# Minibinder design review: a Methanosarcina TPR domain protein

The target was a TPR domain protein from Methanosarcina sp. Kolksee, a putative component of the TonB system.

Target sequence: MGRYEEAIIAYDKAIETGPKYIHAWNNKGIALYCLGRYEEAIITYKKALEINPKYVPAWNRKGNAFNDLGRYEEALQAYEKALEIDPKYVYAWHNKGIALENLGRHEEASACYKRAEELKNK

Starting binder: DKEEFLELLLKANKKFAEMAKEALKKNAKSSGKSPKSISYQIKQLSEEFEEQIEENAQEIYERLQ

Predicted starting complex, target first:
């Protein structure tokens, strides 16, 4: 059994004990993402967001999974939600830029990268 | 059971953070992502786990009250 599957099992046990423990859901999603199981990761991030719709890391991570699936518009929507909640979340600015580049929206992507660089220097 | 839950969670988080960083590097190699993009993702992961440790302590404390 691989190391990521062991992590999934551990987080599933944590979820059984504390089903509203948002970090177990989020971290299970990350493990699935690392395995390349992007659709399952998205479902798991949605569970974290059902617990707390303002959990910025899960919105950003959901965007990453969409982006790696080539579903760039959905990735953009997820990053925009993260930034609506926390406009200083540097990683979502950078990741939004990547999604915009993939959509051919290069000027908007450049603005996002600039915003990320401004936040990184703070 | 409470102690078992806390031990399981802490062990999973520590082991997982190390493995997730390795996976991001592997995925970058196979997908052709830039080193700067990977550095951002690793930094993001590190900050998320640091926040989780702080938030976990708060949530655990609240459950024990």
């Amino acid at each position: 059994m691989g190391r990521y599957e062991e992590a999934i099992i551990a987080y599933d046990k944590a979820i059984e004990t504390g089903p509203k423990y948002i970090h177990a859901w989020n971290n299970k999603g990350i493990a699935l993402y690392c395995l390349g199981r992007y659709e399952e990761a998205i479902i798991t991030y949605k569970k974290a967001l059902e617990i707390n719709p303002k959990y910025v890391p899960a919105w950003n991570r959901k965007g990453n999974a969409f982006n790696d699936l080539g579903r760039y518009e959905e990735a953009l929507q997820a990053y925009e939600k993260a930034l609506e909640i926390d406009p200083k979340y540097v990683y979502a600015w950078h990741n939004k830029g990547i999604a915009l580049e993939n959509l051919g929206r290069h000027e908007e992507a450049s603005a996002c990268y600039k915003r990320a660089e401004e936040l990184k220097n703070k | 059971d409470k102690e078992e839950f806390l031990e399981l969670l802490l062990k999973a988080n520590k082991k997982f953070a190390e493995m997730a960083k390795e996976a991001l590097k592997k995925n970058a190699k196979s997908s052709g992502k830039s080193p700067k993009s990977i550095s951002y993702q690793i930094k993001q992961l590190s900050e998320e786990f640091e926040e989780q440790i702080e938030e976990n302590a708060q949530e655990i404390y609240e459950r024990l009250q």

All structures and outcomes here were computed, and none was checked by experiment.

## The target's R61 and Y11 surfaces

The first variant was E22→T + E48→D. Binder E22, in helix 1, had no steady contact, while E48, in helix 2, formed a salt bridge with target R61, hydrogen-bonded to Y89 and packed against P57. Predicted binding was weaker than for the starting baseline, and no reliable complex emerged. The shorter aspartate may have fallen short of its partners, though neither replacement was tested alone.

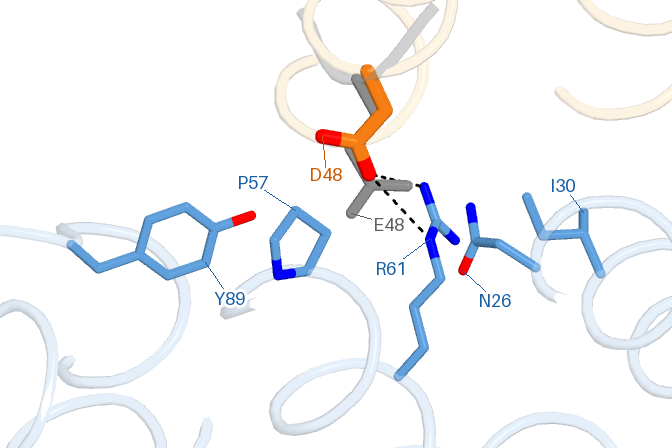
E48→D near target P57, R61 and Y89, with the old side chain gray, the new one orange and target residues blue. Dashes in these pictures mark polar contacts in a single prediction; the text follows the consensus of the predictions, so the two can differ.

F16→S + A20→G changed helix 1, where F16 lay against target A7, Y11, I30 and A31, and A20 grazed Y4, I30 and C34. Modelled binding deteriorated, with no dependable placement. The pair removed nonpolar surface, and glycine may also have loosened the helix.

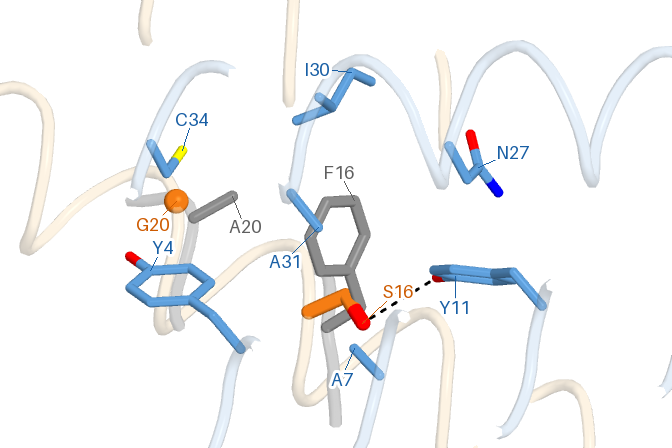
F16→S + A20→G near target Y4, A7, Y11, I30 and A31.

F16→W altered the same ring alone. It was predicted to be harmful, and the binder again lacked a credible position. Tryptophan was probably too bulky for the pocket between target A7 and I30.

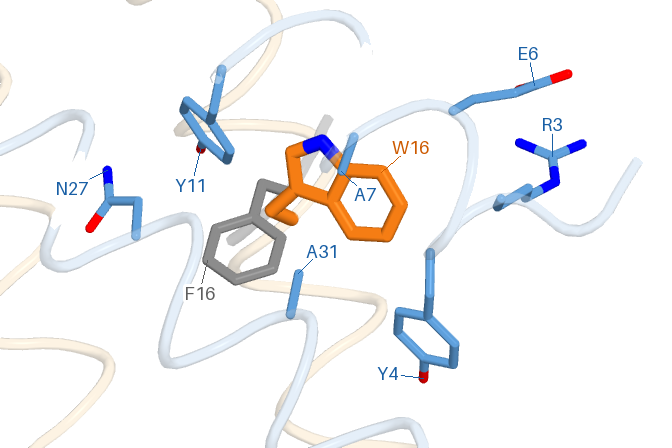
F16→W near target A7, Y11 and A31.

L9→Y replaced a helix 1 leucine resting on target Y11 and Y21. The binder was expected to bind about as well as before, so leucine stayed. Tyrosine kept both contacts and reached A14, suggesting spare room but little reward for filling it.

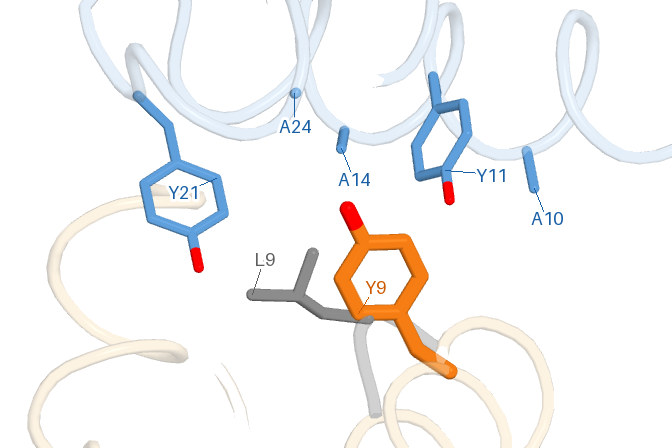
L9→Y near target Y11, A14 and Y21.

## Around target Y11, Y91 and R61

In A12→L + K43→G, the helix 1 alanine only brushed target A10 and Y11, and the helix 2 lysine leaned on Y91. By prediction, this variant probably bound better, and it became the baseline. L12 packed against A10 and Y11, and the G43 backbone hydrogen-bonded to Y91. Binder Y40 gained target A116, while A23 lost C34. Fuller nonpolar packing or a closer approach to Y91 could each explain the gain.

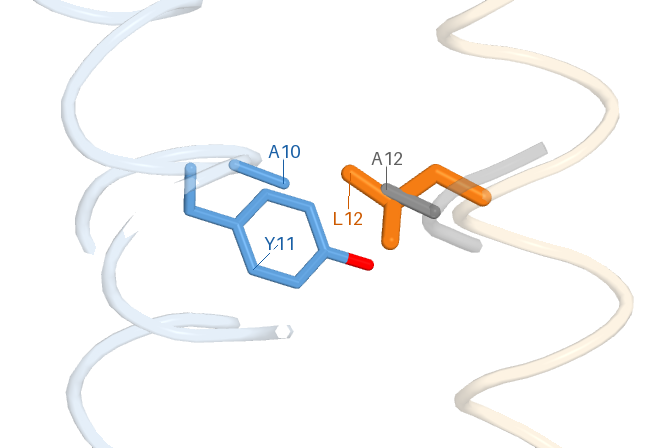
A12→L beside target A10 and Y11.

Q44→N shortened a helix 2 amide that hydrogen-bonded to target N60 and Y89 and packed against R61, Y89 and Y91. Computed binding moved upward, and N44 was carried forward. It kept the hydrogen bonds but packed only against Y91. The shorter chain may have made the same bonds with less flexibility to give up.

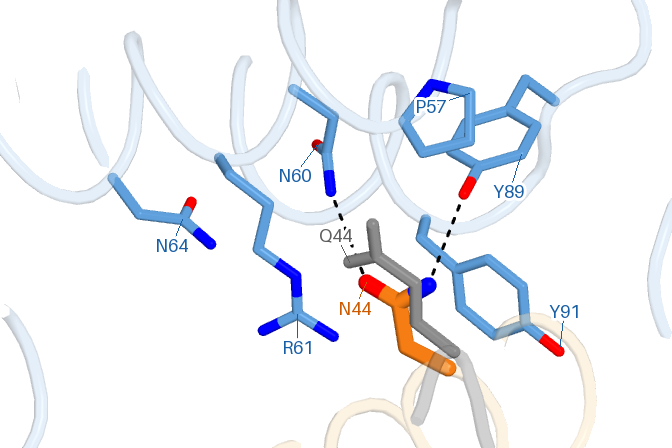
Q44→N among target N60, R61, Y89 and Y91.

E48→V removed the glutamate that now hydrogen-bonded to target N26, besides pairing with R61 and touching P57. Predicted binding was weaker than the baseline's. Valine retained only P57, and a backbone hydrogen bond gained between binder M19 and target Y4 did not compensate. Losing the carboxylate's polar contacts was the likely cost.

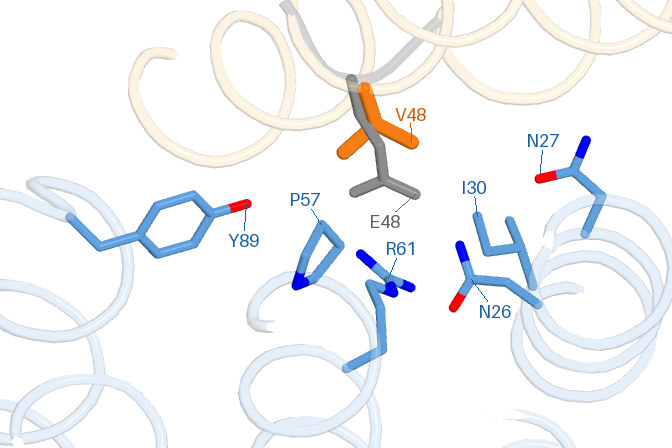
E48→V near target N26, P57 and R61.

## The middle of the interface, near target I30

F49→L replaced a helix 2 ring packed against target N27 and I30. Modelled binding deteriorated sharply. Leucine scarcely reached N27 and no longer met I30; binder Y40 also lost target V90, although A23 gained Y4. The smaller side chain probably left this central patch uncovered.

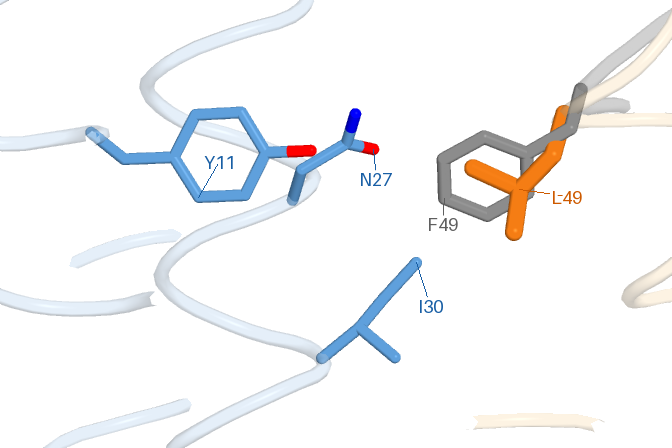
F49→L near target N27 and I30.

L45→F + N56→H changed helix 2 residues with only glancing contacts, L45 with target R61 and N56 with Y21 and H23. The pair was predicted to be very harmful. Yet F45 packed against I30 and R61, and H56 hydrogen-bonded to Y21, so the contacts did not explain the loss.

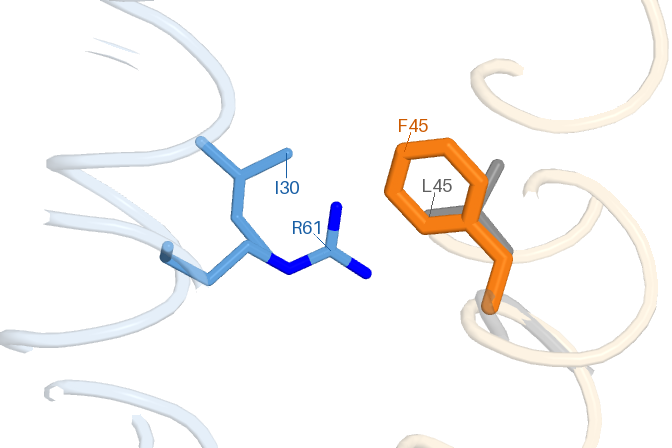
L45→F near target I30 and R61.

## The target's Y4–Y11 face

F16→R + E55→T replaced the ring now enclosed by target Y4, A7, Y11, I30 and A31, along with a helix 2 glutamate that skimmed H23. The binder was expected to bind much worse, and no trustworthy complex formed. Burying a charge in the nonpolar pocket was a plausible cause, though T55 may have contributed.

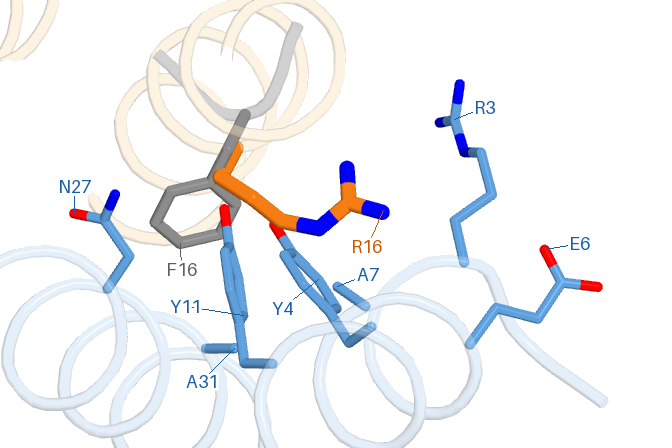
F16→R near target Y4, A7, Y11 and A31.

L12→K put a charge where leucine packed against target A10 and Y11. Relative to the baseline, it probably bound far worse, according to the prediction, and could not be placed reliably. Since alanine had been tolerated, the trouble was likely lysine's charge or length on this nonpolar surface.

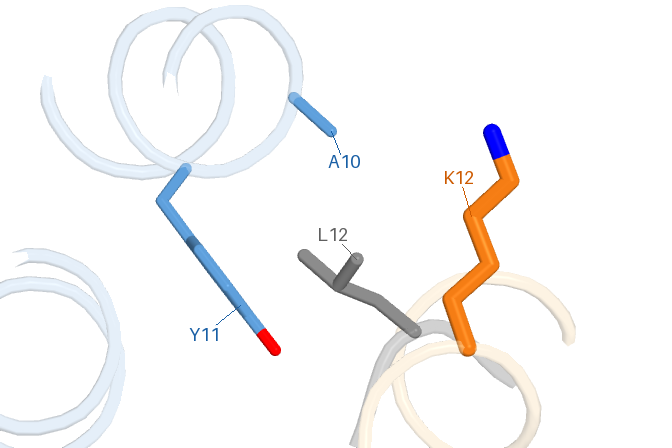
L12→K beside target A10 and Y11.

F16→I + N44→K changed both the pocket ring and the asparagine bonded to target N60 and Y89. Computed binding moved steeply downward, leaving no convincing arrangement. Isoleucine's branch near the backbone may have fitted poorly, or lysine may have broken the hydrogen bonds and repelled target R61.

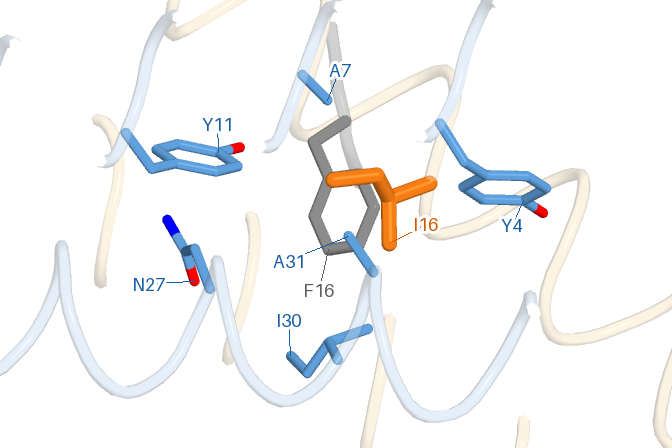
F16→I near target Y4, A7, Y11, I30 and A31.

## The Y91 region and the I30 pocket

Y40→L replaced a helix 2 tyrosine that lay against target V90, Y91, H94, A116 and K120 and hydrogen-bonded to E117. Predicted binding was weaker. Leucine kept only H94, and binder G43 lost its bond to Y91, while L9 and M19 gained contacts with target Y11 and Y4, respectively. This broad site seemed to need the ring's reach, and perhaps its hydroxyl.

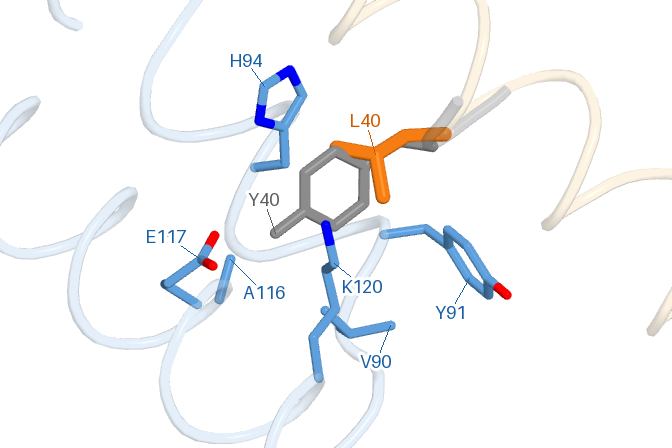
Y40→L near target V90, Y91, H94, A116, E117 and K120.

F16→Y + E22→L added a hydroxyl to the pocket ring and removed the salt bridge that E22 now made with target R3. Modelled binding deteriorated greatly. Y16 packed only against A7, and L22 had no lasting contact, though binder M19 and A23 gained contacts with target Y4. The hydroxyl may have displaced the ring, but the lost salt bridge could also have mattered.

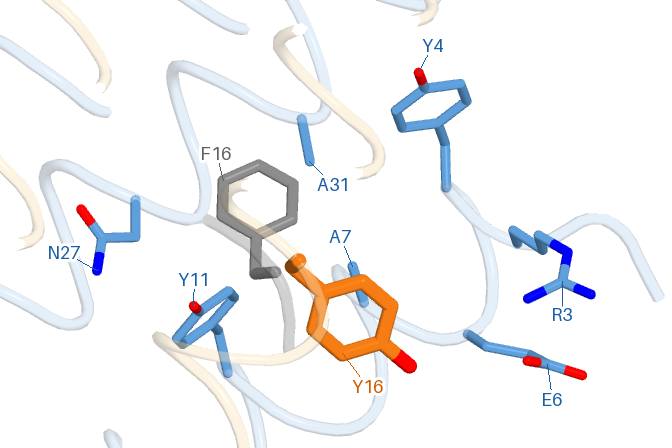
F16→Y near target R3, Y4, A7, Y11 and A31.

E47→R reversed the charge of a helix 2 residue that packed against and hydrogen-bonded to target Y91. It was predicted to be inconsequential, and glutamate was retained. Arginine kept the packing without the hydrogen bond, suggesting that neither that bond nor the charge mattered much.

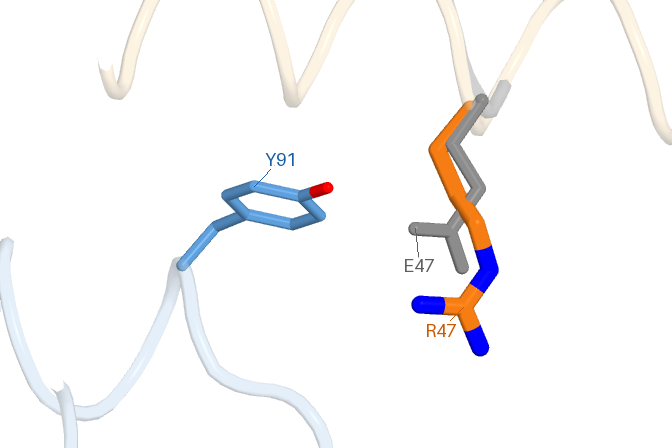
E47→R beside target Y91.

F16→L exchanged the ring touching target Y4, A7, Y11, I30 and A31 for a smaller aliphatic side chain. The binder was expected to bind better, and this became the baseline. L16 packed against Y4, Y11, N27, I30 and A31, binder L12 took over A7, and the M19 backbone hydrogen-bonded to target Y4. Leucine probably let helix 1 settle more snugly while still filling the pocket.

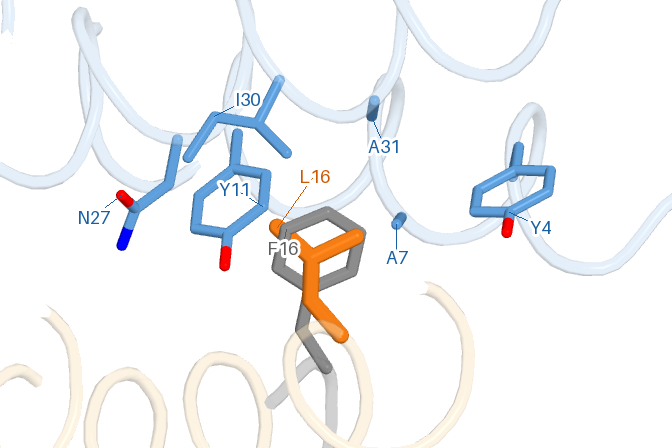
F16→L among target Y4, Y11, N27, I30 and A31.

## Around target N27, R61 and C34

L16→S + Q52→W replaced that pocket leucine and a helix 2 glutamine that touched target H23 and hydrogen-bonded to N27. The prediction was that it probably bound far worse, and it yielded no dependable complex. Serine likely left the pocket underfilled, while tryptophan may have crowded a polar site.

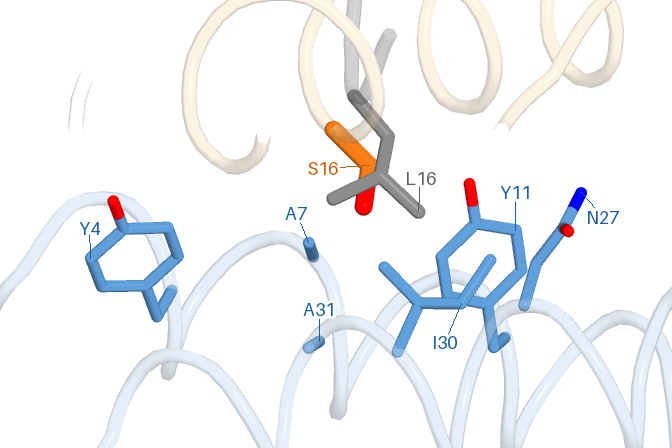
L16→S near target Y4, Y11, N27, I30 and A31.

E48→L again removed the glutamate engaging target N26, P57 and R61. Computed binding moved downward. Like valine, leucine kept only P57, suggesting that extra nonpolar bulk could not substitute for the salt bridge and hydrogen bond.

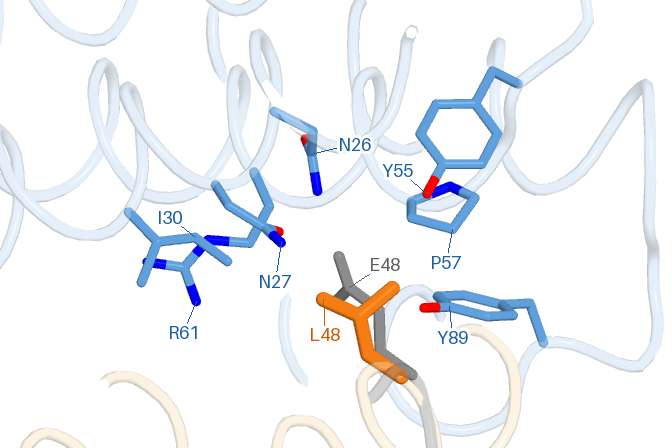
E48→L near target N26, P57 and R61.

A17→F + A23→R enlarged two helix 1 alanines: A17 had no steady contact, and A23 only grazed target Y4. Predicted binding was stronger, and both were kept. F17 packed against N27 and I30, which binder F49 ceased to touch. R23 packed against Y4 and C34 and hydrogen-bonded to the C34 backbone, while binder E55 gained packing against target H23. Either new side chain could have supplied the gain.

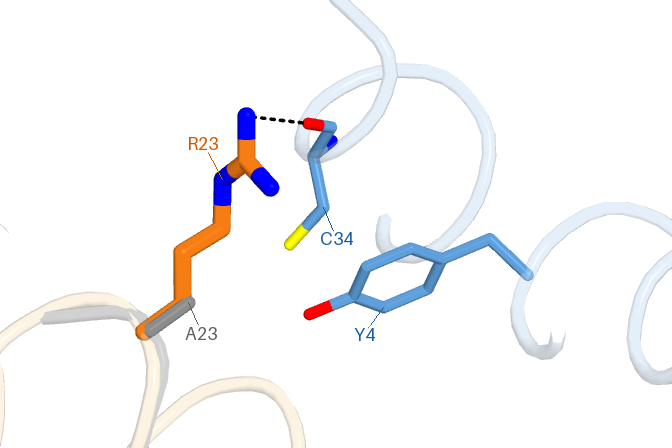
A23→R beside target Y4 and C34.

## What the predictions favor

The best design combined A12→L + F16→L + A17→F + A23→R + K43→G + Q44→N. It was predicted to bind far better than the start, with a confidently modelled interface.

Final binder: DKEEFLELLLKLNKKLFEMAKERLKKNAKSSGKSPKSISYQIGNLSEEFEEQIEENAQEIYERLQ

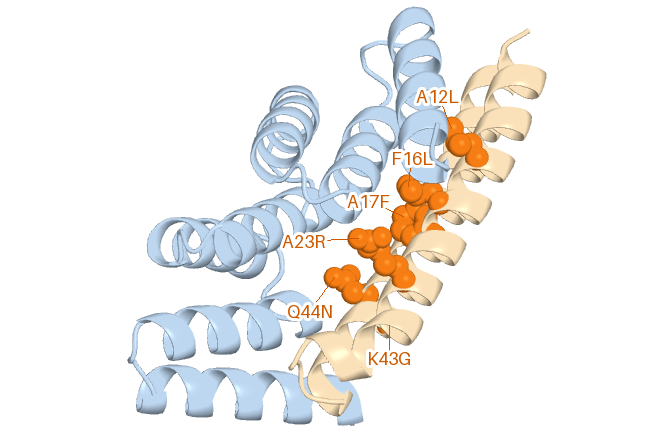
The final complex, with the target pale blue, the binder pale orange and side chains that differ from the start as orange spheres.

On helix 1, the predictions favor well-fitted nonpolar side chains. Leucine suits position 16, between target Y4, Y11, I30 and A31, and position 12, over A10 and Y11. Target N27 and I30 appear to want an aromatic cover, supplied first by binder F49 and later by F17. Arginine at 23 reaches target Y4 and C34, although L12, F17, R23 and G43 each arrived with a second replacement.

On helix 2, they favor tyrosine at 40 against the target's V90–H94 and A116–K120 surfaces, asparagine at 44 for N60 and Y89, and glutamate at 48 for R61 and N26. Binder positions 9 and 47 tolerated the replacements tried.

The predictions argue against lysine at 12, tryptophan at 16, leucine at 40 or 49, and nonpolar residues at 48. Serine, arginine, isoleucine and tyrosine at 16 are also suspect, though each was tested only as part of a pair.